Q: The target is a proliferating cell nuclear antigen (PCNA) C-terminal domain-containing protein from a viral metagenome.

Target: MKLIINDKIKKDAFISIFQLLKTSSSSIRLIFDKNYMYIQGMDKSHICLFDIKIFSSWFDNYELLENDISNISLCTQFFHNIISMTQDKHSLNIHYDNNPDAIFIDLICQQDGSDYNKYFRLPLTDYETESVLIPEVDYDAEFSISSKKFCELCSQLLIFGDVMNVKCNEDKIDLASTGVGGEMAVNIPIDDLSEFSISEGESINLSYSLNYIHKMCLTTKLSSEICLSISQELPLRIKYDLGSESYVTFFIAPRISDD

Starting nanobody: DVQLVESGGGLVQPGGSLRLSCAASGFTSSRYMMGWFRQAPGKEREFIGAIIWKSGFAFYAVSVKGRFTISRDNSKNTLYLQMNSLRPEDTAVYYCAAGSKLKFSSQKGFEYWGQGTLVTVSS

Structure prediction before any mutation:
């Protein structure tokens, strides 16, 4: 099995995936198909589910041989620590043998004197996790916004409270938080959105845990845009499009009680 | 009080099918979820799948992918588990559960439990 990432933007995005995952799960399971790398897991509380698919065309090289083991588990923190040592001039190479007890990470510099080549061995874990299938559903409202702007708004809203209220209709989206120390409201004109859809005549007024949303938007290096999908009594869907049909998706469990 | 009563368990041959039912009563709100778990002898209770009652949104453990289907009948207040292509490793006590908090694959979101119904898959 071999993976190569050379592009700076893609290296940053790849590292950012594991930056997010290390706070949610101490071990992760990587599943390699001939066409893609797949990751699914949950945070410790089982409120957030992450679902990640990276197609072979996204990598500079993706090689899975017929006799290669296609399913490995590893320590999330150590993997992130290693790949975070990648510099702009490094090729990020990840590989293992067809009967592995470890993966190998090679940071290879192509220019003399610019940095050193670095070679790592990370032992595999025998961690297993229960995976779930989330069906595709039509959401009542969806919108896409700059990931940088959204991260900034979530950070600001979190100062005032740990619940984000989302109101939207055909004309606007309003975000708000309220707490003991004050309150904040944001009006987002539809013209600031790259994508917006809402069911005809629908008016949304829903609340979500801002702590979970904020954690999922802490890195802006996954994609320049973030997509939110919202409906009553459905998991909140937060999606990053990585290009080449590749994506990083988070689902946040809804609150279904308390009238 | 909420009451959950499972039925439909029994002995079935490998490759066979079985449909479990869970009759629910005593709910005061339509804002709840129901789910199925199973426990094999000497093992911990395993998540099978859950459904948000009002929306009908359902999700499943990958271990039962394509073989098991959860459905509900709102008029009968009944949850179903359709089990197809049964294997000896599906032998377990099957539990119906209900709760007010969704957590992915966690029994901590379920406050009410049925007594269980035994399913045995053996030739």
């Amino acid at each position: 099995m071999k993976l190569i990432i050379n592009d700076k933007i893609k290296k940053d995005a790849f590292i950012s995936i594991f930056q997010l995952l290390k706070t949610s799960s101490s071990s992760i399971r990587l599943i390699f198909d001939k066409n893609y790398m797949y990751i699914q897991g949950m945070d410790k509380s089982h409120i957030c589910l992450f679902d990640i698919k990276i197609f072979s065309s996204w990598f500079d090289n993706y090689e899975l041989l017929e006799n290669d083991i296609s399913n490995i588990s590893l320590c999330t923190q150590f993997f992130h620590n290693i790949i975070s040592m990648t510099q702009d001039k490094h090729s990020l190479n990840i590989h293992y043998d067809n009967n592995p007890d470890a993966i190998f990470i090679d940071l290879i510099c192509q220019q003399d004197g610019s940095d050193y080549n670095k070679y790592f061995r990370l032992p595999l874990t025998d961690y297993e996790t229960e995976s779930v299938l989330i069906p595709e559903v039509d959401y009542d409202a969806e919108f896409s916004i700059s990931s940088k702007k959204f991260c900034e708004l979530c950070s600001q809203l979190l100062i005032f409270g740990d619940v984000m209220n989302v109101k939207c209709n055909e004309d606007k989206i309003d975000l708000a938080s309220t707490g003991v120390g004050g309150e904040m409201a944001v009006n987002i004109p539809i013209d600031d959105l790259s994508e917006f859809s809402i069911s005809e005549g629908e008016s949304i007024n829903l609340s979500y845990s801002l702590n979970y949303i904020h954690k999922m938007c802490l890195t802006t290096k996954l994609s320049s845009e973030i997509c939110l999908s919202i409906s009553q009594e459905l998991p909140l869907r937060i999606k990053y499009d990585l290009g080449s049909e590749s994506y990083v998706t988070f689902f946040i469990a809804p609150r279904i009680s308390d009238d | 009080d909420v009451q959950l009563v499972e039925s439909g368990g029994g002995l079935v041959q490998p490759g066979g099918s079985l449909r479990l039912s869970c009759a629910a009563s005593g709910f005061t709100s339509s804002r709840y979820m129901m789910g199925w778990f199973r426990q094999a002898p000497g093992k911990e209770r395993e998540f099978i799948g859950a459904i948000i009652w009002k929306s009908g949104f359902a999700f499943y453990a990958v271990s039962v992918k394509g073989r098991f289907t959860i459905s509900r009948d709102n008029s009968k207040n009944t949850l179903y588990l359709q089990m197809n292509s049964l294997r000896p490793e599906d032998t377990a006590v099957y539990y119906c559960a209900a709760g007010s908090k969704l957590k992915f694959s966690s029994q901590k979101g379920f406050e009410y439990w049925g007594q269980g119904t035994l399913v045995t898959v053996s030739s």

A: All structures and binding outcomes here are computed rather than measured.

Q: Numbering each chain sequentially, what does Arg31→Phe do in the binder's CDR1?

A: Arg31 forms salt bridges with target Glu233 and Asp259. The variant is level by the score, so the starting sequence remains the working design. Phenylalanine finds no lasting partner, suggesting those bridges contribute little.

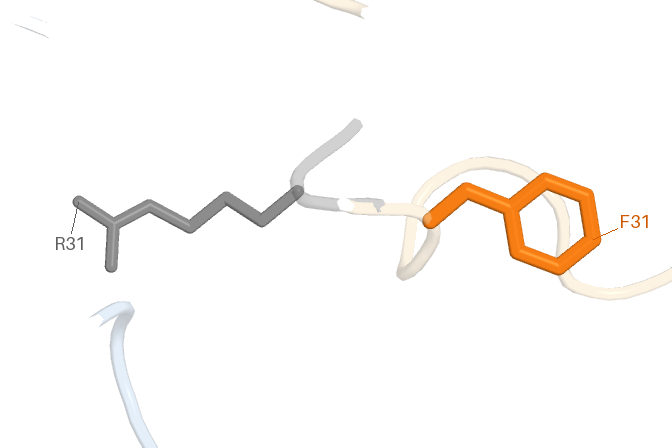
Arg31→Phe, with the old binder overlaid on the new pose, the old side chain gray, the new orange, and no target residue (blue in close-ups) near enough to draw. Only one of the repeated predictions is pictured each time, with dashes for its possible hydrogen bonds; the discussion ignores those that don't recur across predictions.

Q: And Leu102→Met in CDR3?

A: Leu102 rests against target Ala253 and Pro254. The swap is predicted to stabilize the complex and is kept. Methionine retains both contacts and adds target Pro235, perhaps because its flexible chain follows this nonpolar surface more closely.

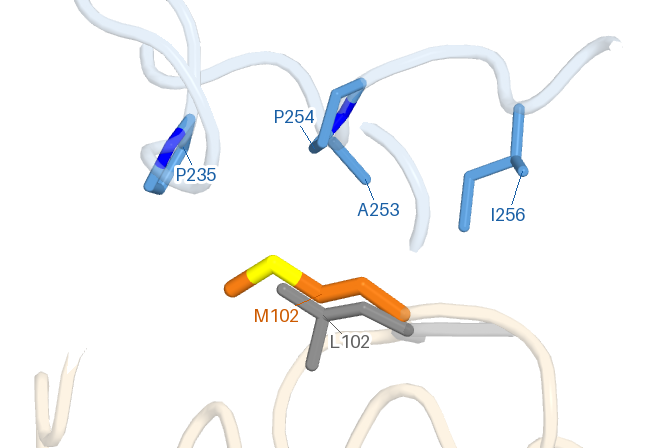
Leu102→Met beside target Pro235, Ala253, Pro254 and Ile256.

Q: What about Ser105→Lys in the same loop?

A: Ser105 touches target Met42. This variant is a poorer predicted binder and is dropped. Lysine keeps that contact, reaches target Val132 and hydrogen-bonds to the target's Glu130 backbone. Confining a long, charged chain may cost more than these contacts return.

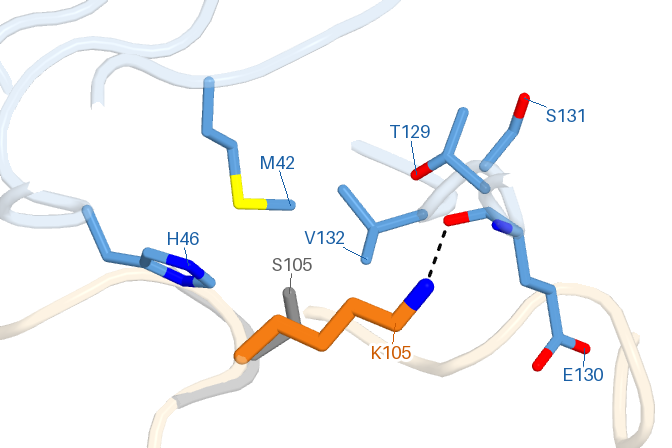
Ser105→Lys near target Met42, His46, Glu130 and Val132.

Q: How does Ile52→Asp fare in CDR2?

A: Ile52 lies against target Glu233. The swap is predicted to destabilize the complex severely, so isoleucine stays. No reliable binding arrangement emerges, plausibly because aspartate removes nonpolar bulk and puts negative charges together.

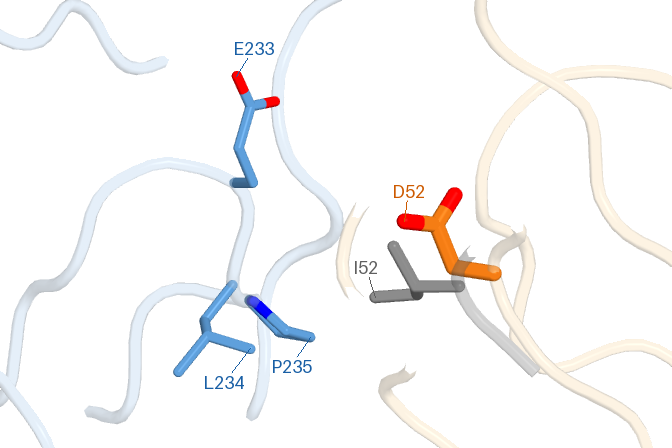
Ile52→Asp with target Glu233, Leu234 and Pro235.

Q: And Ile52→Val, at that same contact with target Glu233?

A: It is inferior by the score and is set aside. Valine only grazes target Glu233 and Ile256. Both swaps suggest that this position needs isoleucine's nonpolar reach.

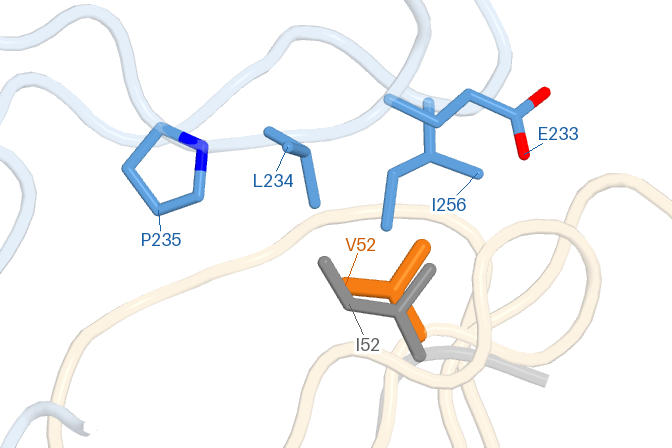
Ile52→Val with target Glu233, Leu234, Pro235 and Ile256.

Q: What happens with Lys54→His/Phe57→Lys in CDR2?

A: Lys54 meets target Glu233, while Phe57 covers target Pro135, Val137, Leu234 and Pro235. The pair makes a much poorer predicted binder and is discarded. Its placement is uncertain. A charge on that hydrophobic patch could be responsible, but neither swap is isolated.

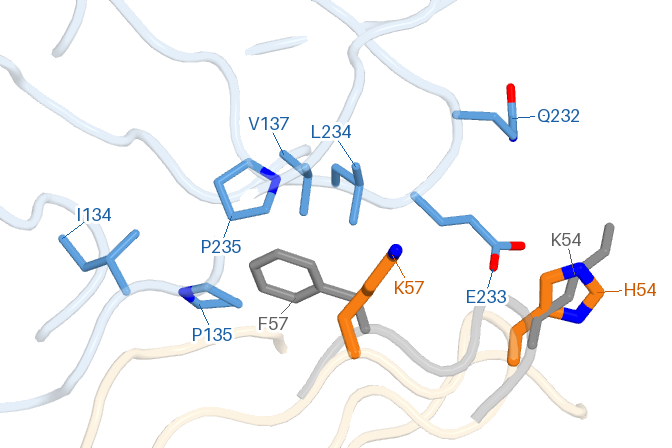
Lys54→His/Phe57→Lys near target Pro135, Val137, Glu233, Leu234 and Pro235.

Q: What about Lys54→Arg/Phe104→Trp?

A: Lys54 touches target Glu233, and Phe104 in CDR3 occupies a pocket lined by target Met42, Ile47, Leu49, Ile134, Pro235 and Phe251. Far superior by the score, this variant becomes the working design. Arg54 adds a salt bridge to target Glu233, while Trp104 adds hydrogen bonds to the target backbone at Ile47 and Phe251. Better charge pairing and a larger ring bearing a hydrogen-bond donor may both help, though their shares are unknown.

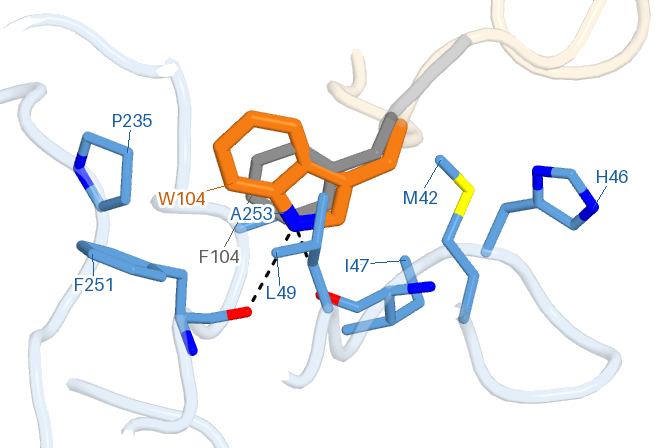
Phe104→Trp among target Met42, His46, Ile47, Leu49, Pro235 and Phe251.

Q: And Ser30→Phe/Tyr32→Phe in CDR1?

A: Ser30 skims target Glu233, and Tyr32 brushes target Ile256. Predicted binding is essentially unchanged, and neither swap is kept. Phe30 has no consistent partner and Phe32 remains marginal, so both probably sit too far out to matter.

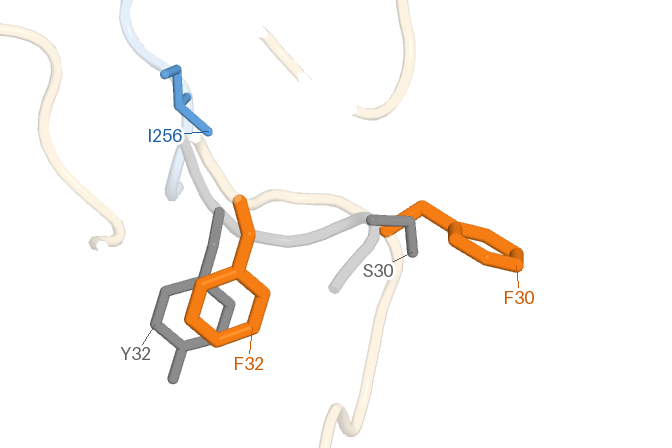
Ser30→Phe/Tyr32→Phe with target Ile256.

Q: What does Arg54→Lys/Ser106→Gly do?

A: Arg54 pairs with target Glu233, and Ser106 in CDR3 leans on target His46. Together the swaps are predicted to destabilize the complex, so both are dropped. The salt bridge disappears, Gly106 hardly reaches target His46, and binder Trp104 loses some contact with that histidine. Either swap could account for the decline.

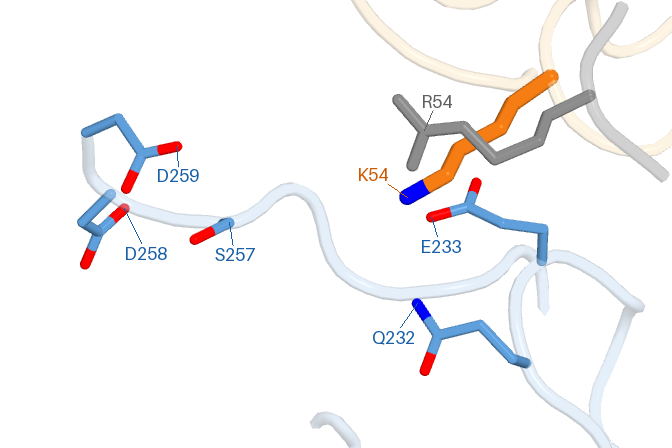
Arg54→Lys near target Gln232, Glu233 and Asp259.

Q: How about Ser105→Trp?

A: In the working design, Ser105 hydrogen-bonds to target Glu130. The variant is far inferior by the score, and serine stays. Tryptophan spreads over target Met42, Leu49, Glu130 and Val132, but the hydrogen bond goes, and binder Lys103 and Trp104 lose packing against target Ile47 and His46, respectively. As with lysine, a large side chain seems to fit badly here.

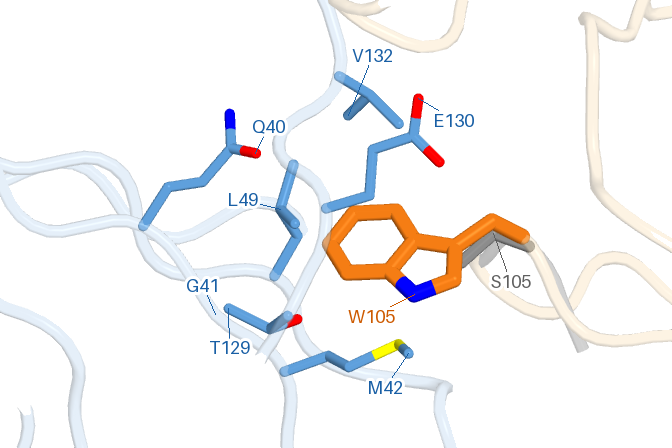
Ser105→Trp among target Met42, Leu49, Glu130 and Val132.

Q: And Phe59→His in CDR2?

A: Phe59 sits against target Val132. The result is a poorer predicted binder, which is not retained. Histidine preserves that contact, but binder Phe57 loses target Pro135. A smaller, more polar ring may suit this hydrophobic stretch less well.

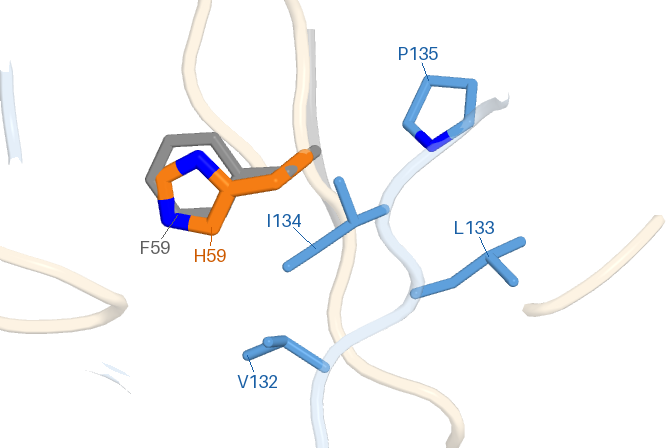
Phe59→His beside target Val132, Leu133, Ile134 and Pro135.

Q: What comes of Arg31→Leu/Met102→His?

A: Arg31 lightly brushes target residues Ile256 to Asp258, while Met102 contacts target Ala253, Pro254 and Ile256. The pair is predicted to destabilize the complex strongly and is dropped. Leu31 has no stable contact, His102 loses target Ile256, and binder Ile52 loses target Pro254. A rigid, polar ring may replace methionine poorly, though its effect is not isolated.

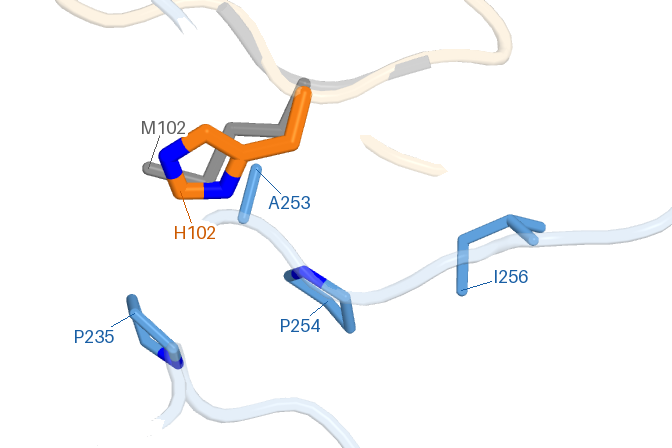
Met102→His beside target Pro235, Ala253, Pro254 and Ile256.

Q: What about Phe59→Tyr?

A: Phe59 still touches target Val132. This variant is a better predicted binder and becomes the working design. Tyrosine keeps that contact, and both it and binder Trp104 gain target Ile134. Unlike histidine, it preserves the six-membered ring and extends its reach, which may improve the fit.

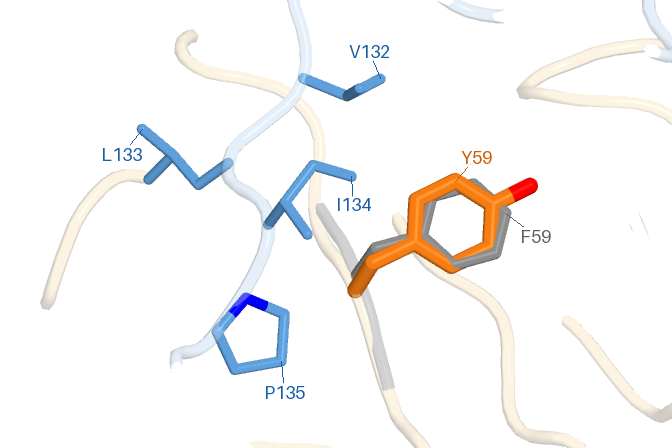
Phe59→Tyr beside target Val132, Leu133, Ile134 and Pro135.

Q: And Arg31→Lys/Tyr59→Arg?

A: Arg31 now hydrogen-bonds to the target's Ser257 backbone and forms a salt bridge with target Asp258. Tyr59 covers target Val132 and Ile134. By the score the pair is greatly inferior, so the working design stands. The modelled arrangement is unreliable. Charge in place of an aromatic ring may be costly, but this variant alone cannot show that.

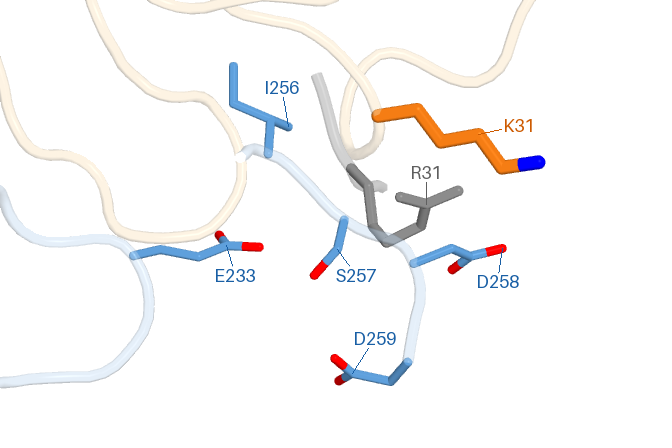
Arg31→Lys near target Glu233, Ser257, Asp258 and Asp259.

Q: What does Ser30→Val do?

A: Ser30 has no persistent target contact. The variant is a comparable predicted binder and is not adopted. Valine finds no partner either, consistent with a position outside the interface.

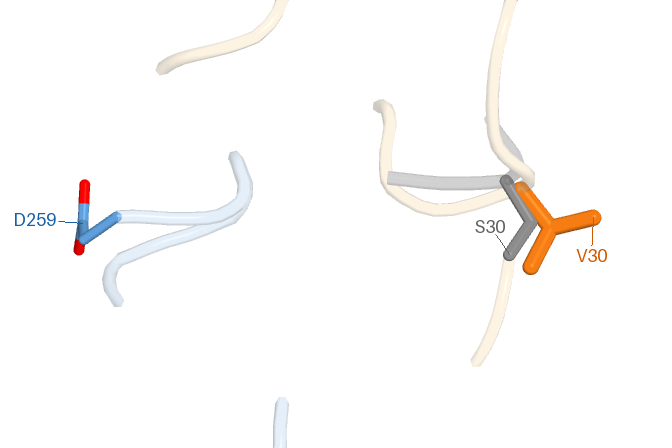
Ser30→Val with target Asp259.

Q: And Arg31→Lys alone?

A: Arg31 engages target Ser257 and Asp258. The score hardly moves, and arginine stays. Lysine only skims target Ile256 and Ser257, so arginine's bonds appear dispensable. This points to Tyr59→Arg as the likely main liability in the earlier pair.

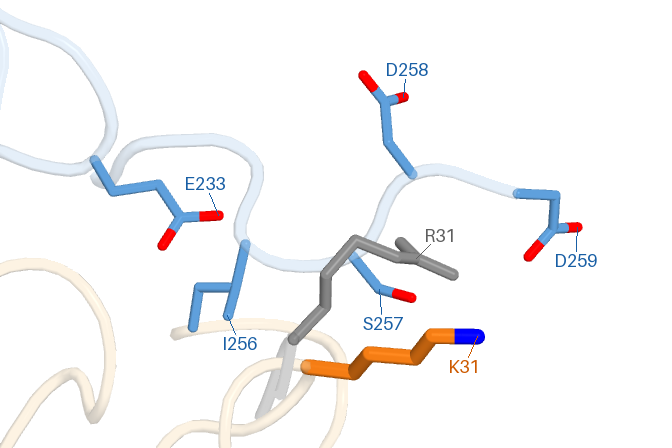
Arg31→Lys near target Ile256, Ser257 and Asp258.

Q: Which design is best overall?

A: The one carrying Lys54→Arg/Phe59→Tyr/Leu102→Met/Phe104→Trp. It is a far better predicted binder than the start, with a confidently modelled interface.

Its sequence: DVQLVESGGGLVQPGGSLRLSCAASGFTSSRYMMGWFRQAPGKEREFIGAIIWRSGFAYYAVSVKGRFTISRDNSKNTLYLQMNSLRPEDTAVYYCAAGSKMKWSSQKGFEYWGQGTLVTVSS

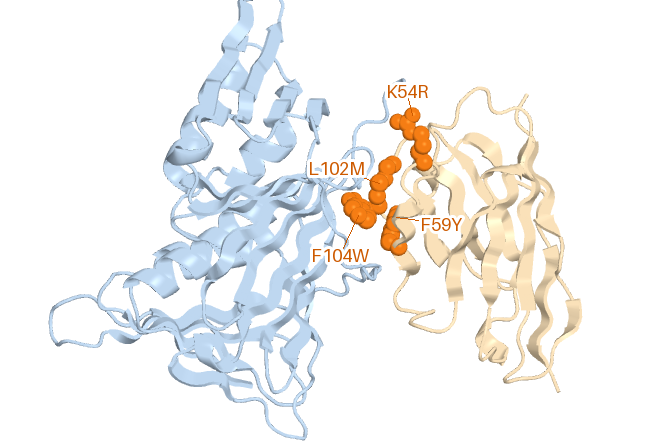
The whole final complex, with the target pale blue, the binder pale orange and the changed side chains as orange spheres.

Q: What does this target want from a binder?

A: The predictions favor a large aromatic at binder position 104, filling the target pocket around Met42, Ile47 and Phe251, together with arginine at binder position 54 facing target Glu233. They also favor flexible, nonpolar Met102, the full bulk of Ile52, and aromatic Phe57 and Tyr59 on the binder, covering the hydrophobic surfaces nearby. Binder framework residues Tyr60 and Val62 make backbone hydrogen bonds with target Leu133 and Ser131, though no variant tests them.

Binder positions 30 to 32 appear tolerant but offer little gain. The predictions favor keeping binder Ser105 small, and avoiding a shorter or acidic residue at 52, histidine at 59, and probably positive charge at 57 or 59 and a polar ring at 102.